The target, a nucleotidyltransferase from Marinilabiliaceae, had the sequence: MNIDIRWQQRFENYEKAYGRLNVALMISNPSDTERAGIIQFFEITIELAWKTLKDFLISEGFEIKSPREAIKIAFQNGYINNGNTWIDALNNRNLSVHTYDEEMAIELTEKIRVHYFPLLTSFKTWGEQQISQ

The starting design, a 69-residue minibinder, had the sequence: MSSKDALEILKGLKEIFEAIAKLDAPDGKPEEFKEKLKEFEKKIEEAIDNDDNDEIVKLIYEFSKAFLQ

Folding the sequences together gives this model.
């Protein structure tokens, strides 16, 4: 059970982070504090997404050494769509302390809501289907 | 702006990081991780008590660094 189920255990953590991000994105006109929360939930969710995908690809026999490589291989094998949007989302993770710049935080929050969250929803659906076969 | 918003966000972050620690903790330092969570929780509570919204926002942005390295 332990050898090839690591991606499923990480996917459970992904679902928790996704759920918190989902609820946070329902806030209309978020405050500075709420935008910080949305961005932190996003950063955790995207990190868990690519690590889950990495664990899955390793279980399929691939060698994965980076987030960009995981996205590329997954896209080439039809496990995910919108590879460029995935790369863009990964580039916007790990913003520094100055991300509490209000203009940057507003812009990133809207990118998360409009472009990245649908990607994360599709990944959630994909993972659920892999587990249920 | 609201202290309720900050506490709800902290609750969510804490739950997620506790779940992550259960999966990855065998090779990590779970006591140090738990202590760091207590330190962040205390700092946010102090910032709320001081009505220091800028510090609250700063602490929230810094929270994931303990997780993501």
């Amino acid at each position: 059970m332990n050898i090839d189920i690591r991606w499923q255990q990480r996917f459970e953590n992904y679902e928790k982070a996704y759920g918190r991000l989902n609820v946070a994105l329902m806030i209309s006109n978020p405050s500075d504090t709420e935008r910080a929360g949305i961005i932190q939930f996003f950063e955790i969710t995207i990190e868990l997404a690519w690590k889950t995908l990495k664990d899955f690809l390793i279980s399929e026999g691939f060698e994965i050494k980076s987030p960009r490589e995981a996205i590329k291989i997954a896209f080439q094998n039809g496990y995910i769509n919108n590879g460029n949007t995935w790369i863009d989302a990964l580039n916007n993770r790990n913003l520094s302390v100055h991300t509490y710049d209000e203009e940057m935080a507003i812009e990133l929050t809207e990118k998360i809501r409009v472009h990245y969250f649908p990607l994360l929803t599709s990944f959630k659906t994909w993972g659920e289907q892999q587990i249920s076969q | 702006m609201s202290s309720k918003d900050a506490l709800e966000i902290l609750k969510g972050l804490k739950e997620i990081f506790e779940a992550i620690a259960k999966l990855d903790a065998p090779d990590g330092k779970p006591e140090e991780f738990k202590e760091k969570l207590k330190e962040f929780e205390k700092k946010i509570e102090e910032a709320i008590d001081n009505d220091d919204n800028d510090e609250i926002v700063k602490l929230i942005y810094e929270f994931s660094k303990a997780f993501l390295q």

The site was largely helical, with nonpolar target residues such as F41, I44 and L48 among polar ones such as R20, E34 and Q40. The binder met it mainly through its first and third helices. All structures and outcomes here are a model's predictions, plausible but untested by experiment. Each variant was compared with the parent sequence, the best design up to that point.

## L13P, E62K and L68V

For the L13P, E62K and L68V variant, predicted binding deteriorated sharply. The model could not place it reliably. In the parent sequence, binder L13 had rested on target F41 and binder L68 on target E47, while binder E62 had no steady partner. Proline may have disrupted the first helix, though its effect was not isolated.

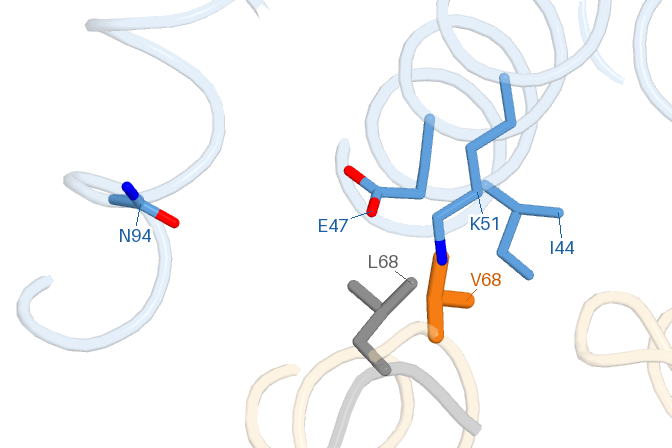
L68V is shown near target I44, E47 and K51, with the old side chain gray, the new one orange and target residues blue. In every panel, a dashed line is a polar contact in that particular model; some don't hold up in repeat predictions, and the text doesn't count them.

## E8A, I16F and A19K

With E8A, I16F and A19K, the model expected binding to fall steeply. Again no dependable complex emerged. Alanine could not keep binder E8's salt bridge to target R20. Phenylalanine may have crowded the space binder I16 had filled against target A17, R20 and F41, and lysine put a positive charge where binder A19 had touched target K16.

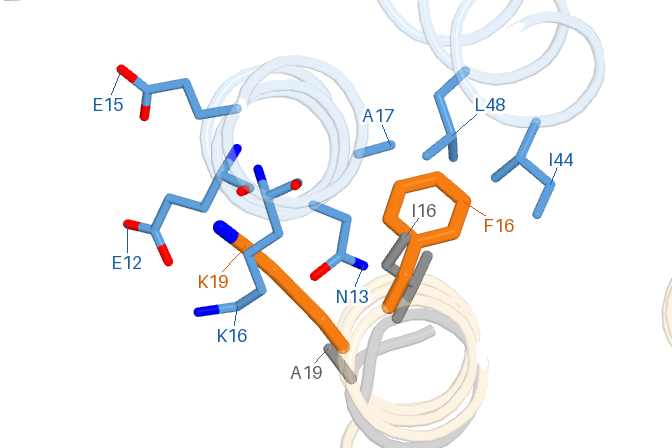
I16F and A19K are shown near target N13, K16 and A17, with the variant laid onto the earlier pose.

## K4M

With K4M in place, the binder plausibly bound better in the model. Lysine in this loop had made no steady contact. Methionine lay against target A24, I27, E34 and F41, and its backbone hydrogen-bonded to E34. Its flexible, uncharged side chain appeared to suit this mostly nonpolar patch. Binder D5 also left the like charge of target E34. K4M entered the parent sequence.

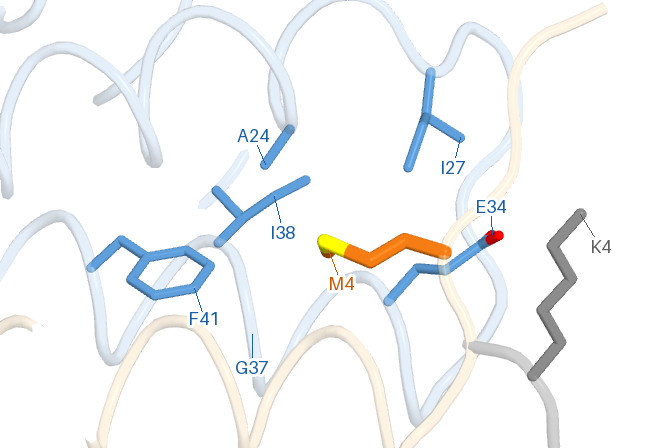
K4M is shown among target A24, I27, E34 and F41, with the old binder laid onto the new pose.

## S2D, I9L and I56Q

Carrying S2D, I9L and I56Q, the binder was impaired in predicted binding. Binder S2 had rested on target I27, whereas aspartate only grazed I27 and the similarly charged E34. Binder L9 kept isoleucine's contacts with target T33 and G37, and binder position 56 still just brushed T33. Binder M4 stopped packing against target E34, but no one mutation could be blamed.

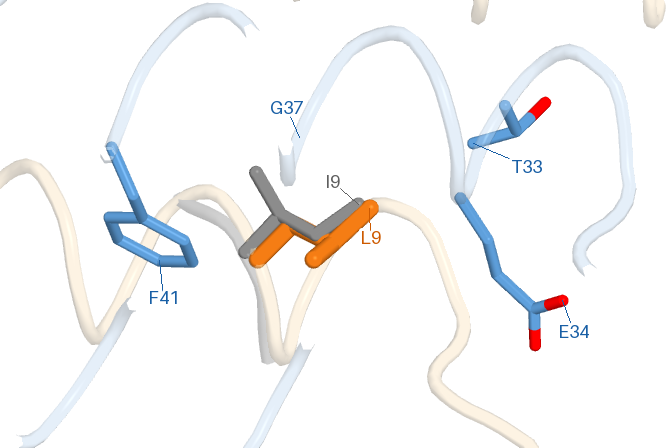
I9L is shown beside target T33, E34, G37 and F41.

## S2N

For the S2N variant, predicted binding persisted about unchanged. Asparagine traded serine's packing against target I27 for a glancing touch of I27 and E34, suggesting that close contact here mattered little. The parent sequence was retained.

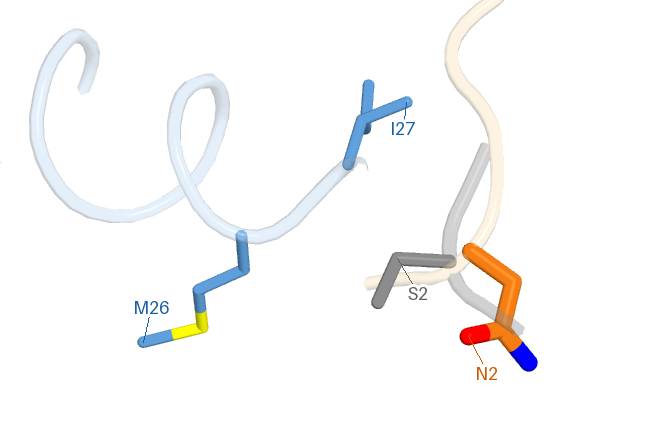
S2N is shown beside target M26 and I27.

## S2F, M4V and Y61M

For S2F, M4V and Y61M, the model expected binding to fall. Neither binder F2 nor V4 held a steady contact, and valine was probably too short to reach methionine's patch. Binder M61 still met target A36, I39 and Y100 and made a backbone hydrogen bond to Q40, but lost tyrosine's packing and hydrogen bond with target T99. Losses on either side of the interface could have contributed.

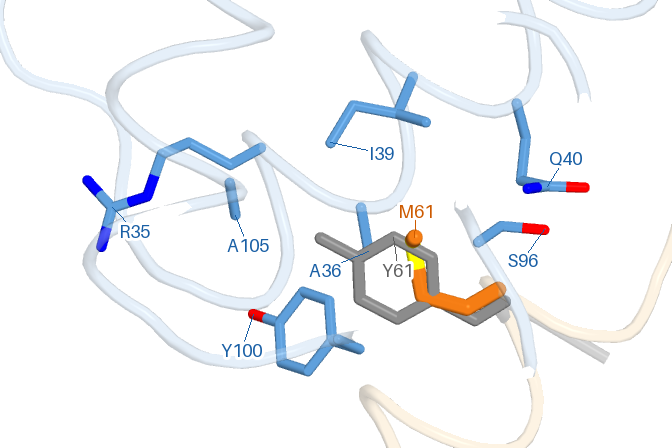
Y61M is shown among target A36, I39, Q40 and Y100.

## L23R

With L23R in place, the modelled binder plausibly bound worse. Leucine had lain against target Q9 and R10, and arginine kept only Q9. A positive charge was probably unwelcome near target R6 and R10, whereas leucine could lie along the hydrocarbon portion of an arginine without repulsion.

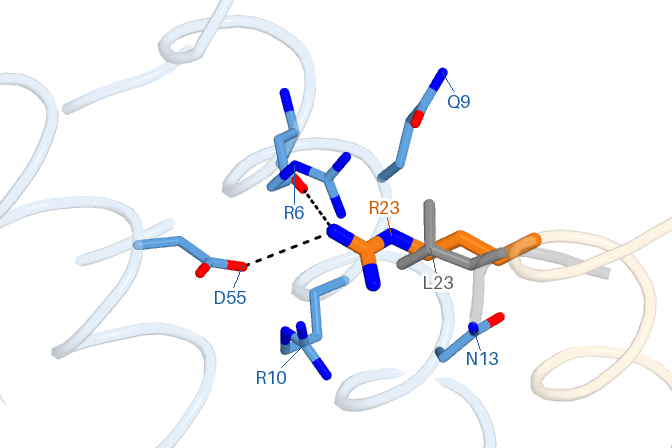
L23R is shown near target R6, Q9 and R10.

## I9Q

Carrying I9Q, the binder was severely impaired in predicted binding. Isoleucine had covered target T33 and G37, but glutamine kept only G37. Binder M4 also lost target A24, I27 and its hydrogen bond to E34, while binder D5 returned to that glutamate. A nonpolar side chain at position 9 seemed to help seat the neighbouring loop.

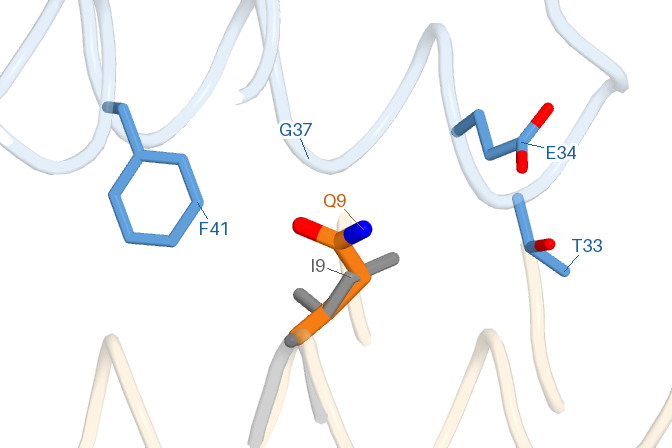
I9Q is shown beside target T33, E34, G37 and F41.

## L13F

For the L13F variant, predicted binding stayed much the same. The ring extended leucine's contact with target F41 to Q40 and I44, while binder K11 came near the like charge of target R20. There was apparently room for an aromatic residue but no net reward, and leucine stayed.

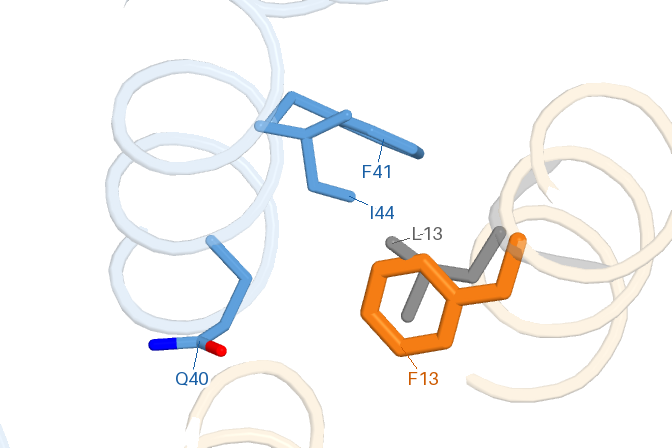
L13F is shown against target Q40, F41 and I44.

## I16L, V57I and I60F

For I16L, V57I and I60F, the model expected binding to rise. Binder L16 kept target K16, A17 and F41 but exchanged R20 for the nonpolar I44. Binder I57 added target Y100 to valine's contacts with D32 and T33, and binder F60 met target A36 as isoleucine had. Better nonpolar fit was a likely explanation, though the contributions could not be separated. All three joined the parent sequence.

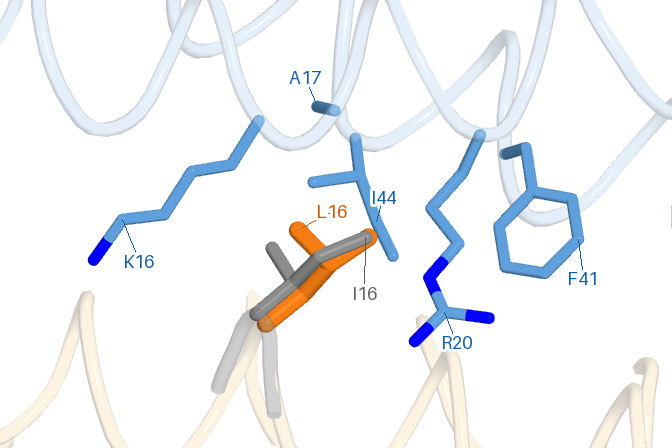
I16L is shown among target K16, A17, R20, F41 and I44.

## I57F, Y61N and K65D

With I57F, Y61N and K65D in place, the binder plausibly bound worse in the model. Binder F57 added target A36 to isoleucine's contacts, and binder D65 touched target V97 as lysine had. Binder N61 hydrogen-bonded to target Q40 and touched V97, but gave up tyrosine's packing on A36, I39 and Y100. The small amide may have been poor compensation for the ring.

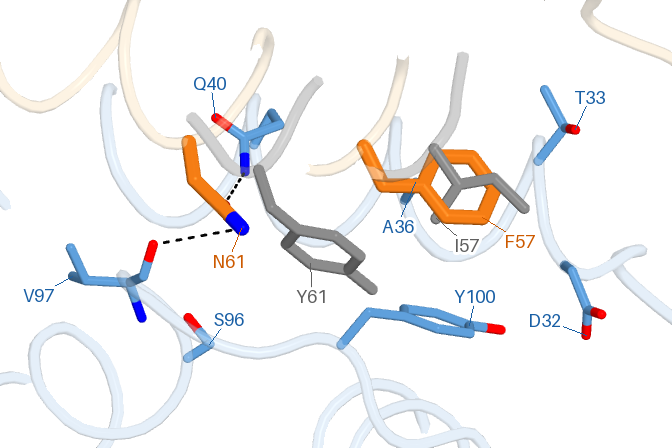
Y61N and I57F are shown near target T33, A36, Q40, V97 and Y100.

## M4A, G12P and L23A

Carrying M4A, G12P and L23A, the binder was greatly impaired in predicted binding. Binder A4 lost all of methionine's steady contacts. Binder A23 replaced leucine's packing on target R6, Q9 and R10 with a backbone hydrogen bond to R6. Binder P12 pressed on target R20 and F41, which glycine had only grazed, but proline may have distorted the helix just as both flanking anchors were shortened.

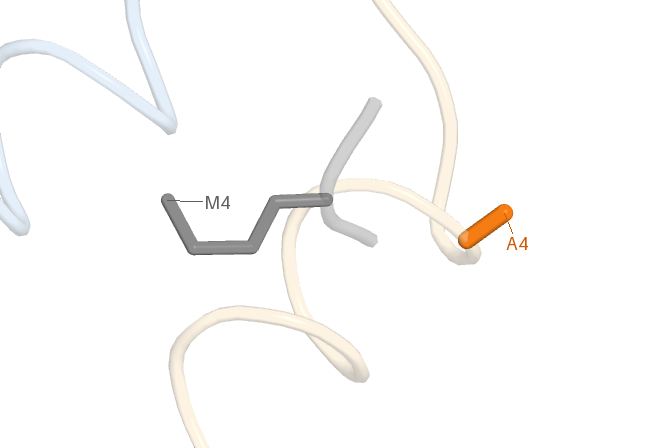
M4A is shown with the old binder laid onto the new pose and no target residue close enough to draw.

## I9N, F17E and S64H

For the I9N, F17E and S64H variant, predicted binding deteriorated drastically. No trustworthy arrangement was found. Polar groups replaced binder I9, which had covered target T33 and G37, and binder F17, which had rested on target I44. Histidine replaced the serine that had hydrogen-bonded to target Q40. The cost of burying polar groups was a possible cause, consistent with I9Q.

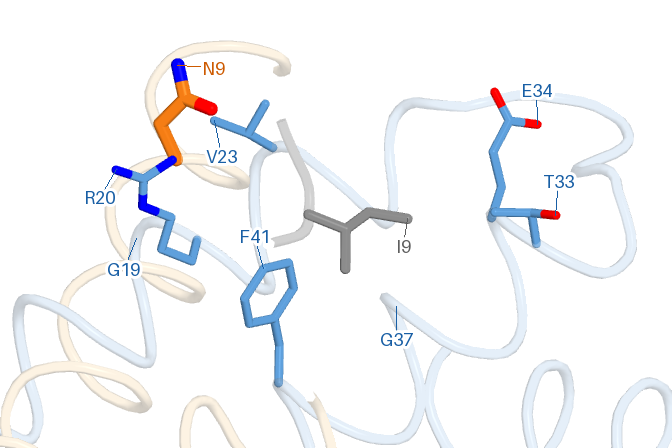
I9N is shown near target T33, G37 and F41, with the variant laid onto the earlier pose.

## G12Y, L13I and L68Y

For G12Y, L13I and L68Y, the model expected binding to drop steeply. Binder Y12 lay against target R20 and F41, where glycine had scarcely touched. Binder I13 met target Q40 instead of F41, and binder Y68 kept target E47 but lost leucine's contacts with E43 and I44. Bulk at position 12 may have displaced neighbouring packing, though it was never tested alone.

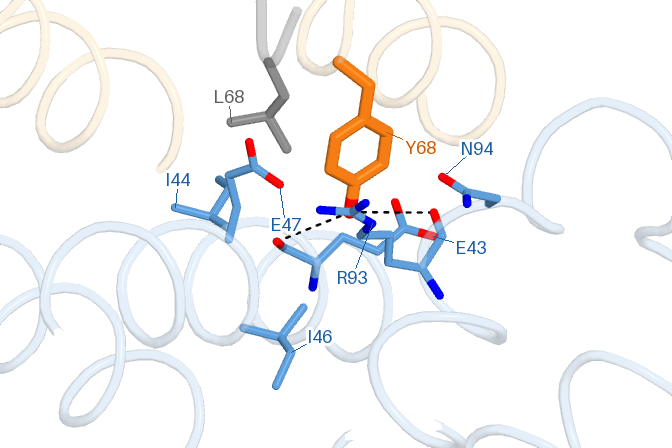
L68Y is shown near target E43, I44 and E47.

## S2N, K29E and S64V

With S2N, K29E and S64V in place, the modelled binder plausibly bound better. Binder V64 exchanged serine's hydrogen bond to target Q40 for packing on Q40 and I44. Binder N2 gave up packing on target M26 and only brushed I27, and binder position 29 had no steady contact before or after. Since S2N had earlier been neutral, valine's nonpolar contact was an attractive explanation, though a charge effect from K29E remained possible. All three were carried forward.

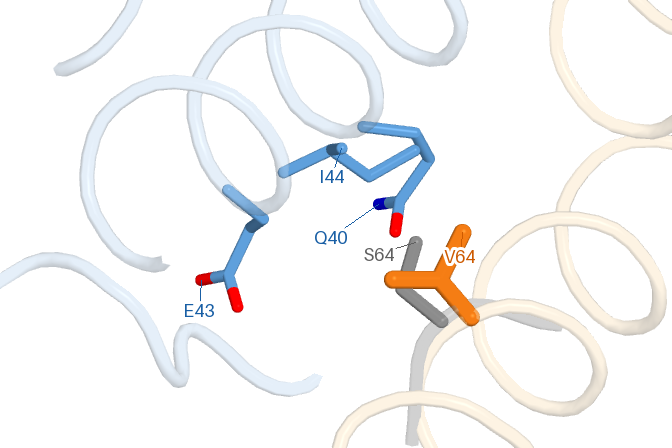
S64V is shown beside target Q40, E43 and I44.

## I56L

Carrying I56L, the binder was impaired in predicted binding. Both side chains merely grazed target T33, so direct contact did not explain the result. Amid gains and losses elsewhere, binder I57 left target A36 and binder L68 left target E43, perhaps reflecting a shift of the third helix. Isoleucine was kept.

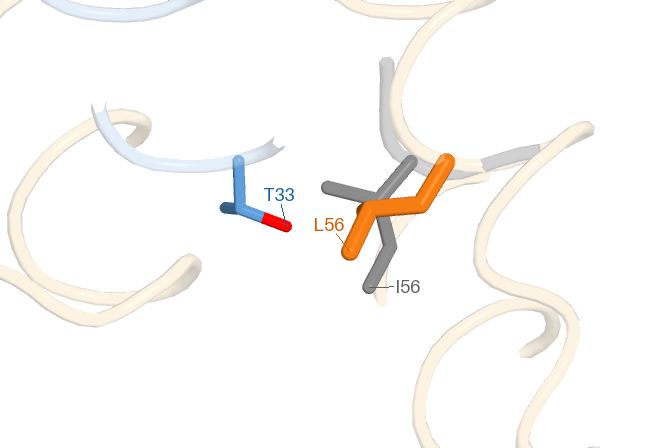
I56L is shown beside target T33.

## The resulting design

The best design combined S2N, K4M, I16L, K29E, V57I, I60F and S64V. Its interface was modelled with confidence, and its predicted binding was far better than the starting design's.

Its sequence was: MNSMDALEILKGLKELFEAIAKLDAPDGEPEEFKEKLKEFEKKIEEAIDNDDNDEIIKLFYEFVKAFLQ

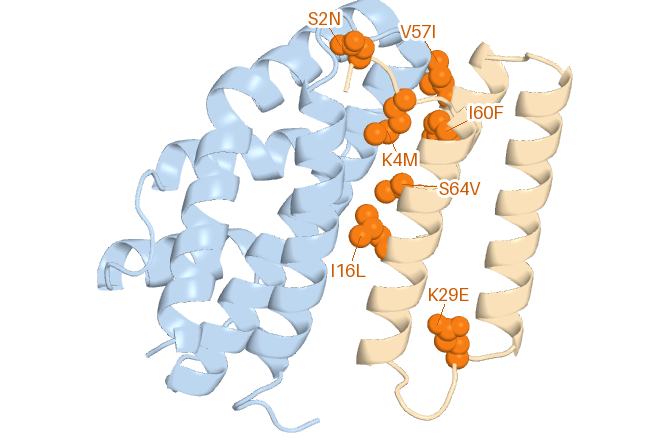
The final complex is shown with the target pale blue, the binder pale orange and side chains that differ from the start as orange spheres.

The predictions favored a long nonpolar side chain at binder position 4, reaching target A24, I27 and F41, supported by isoleucine at 9 over target T33 and G37. Binder L13, L16, F17 and I20 covered the nonpolar stretch of target F41, I44 and L48, with phenylalanine tolerated at 13. Binder E15 paired with target R20, and position 23 favored leucine over arginine beside target R10.

On the third helix, the predictions favored isoleucine at 56 and, within combined mutations, I57 against target D32, T33 and A36 and V64 against Q40 and I44. The best design also kept binder Y61 across target A36, I39 and V97, and binder L68 along target E43, I44 and E47.

The clearest features to avoid were a polar residue at binder position 9 and a positive charge at 23. Proline in the first helix, bulk at 12, short side chains at 4 and replacement of Y61 also accompanied weaker predicted binding, though only alongside other mutations.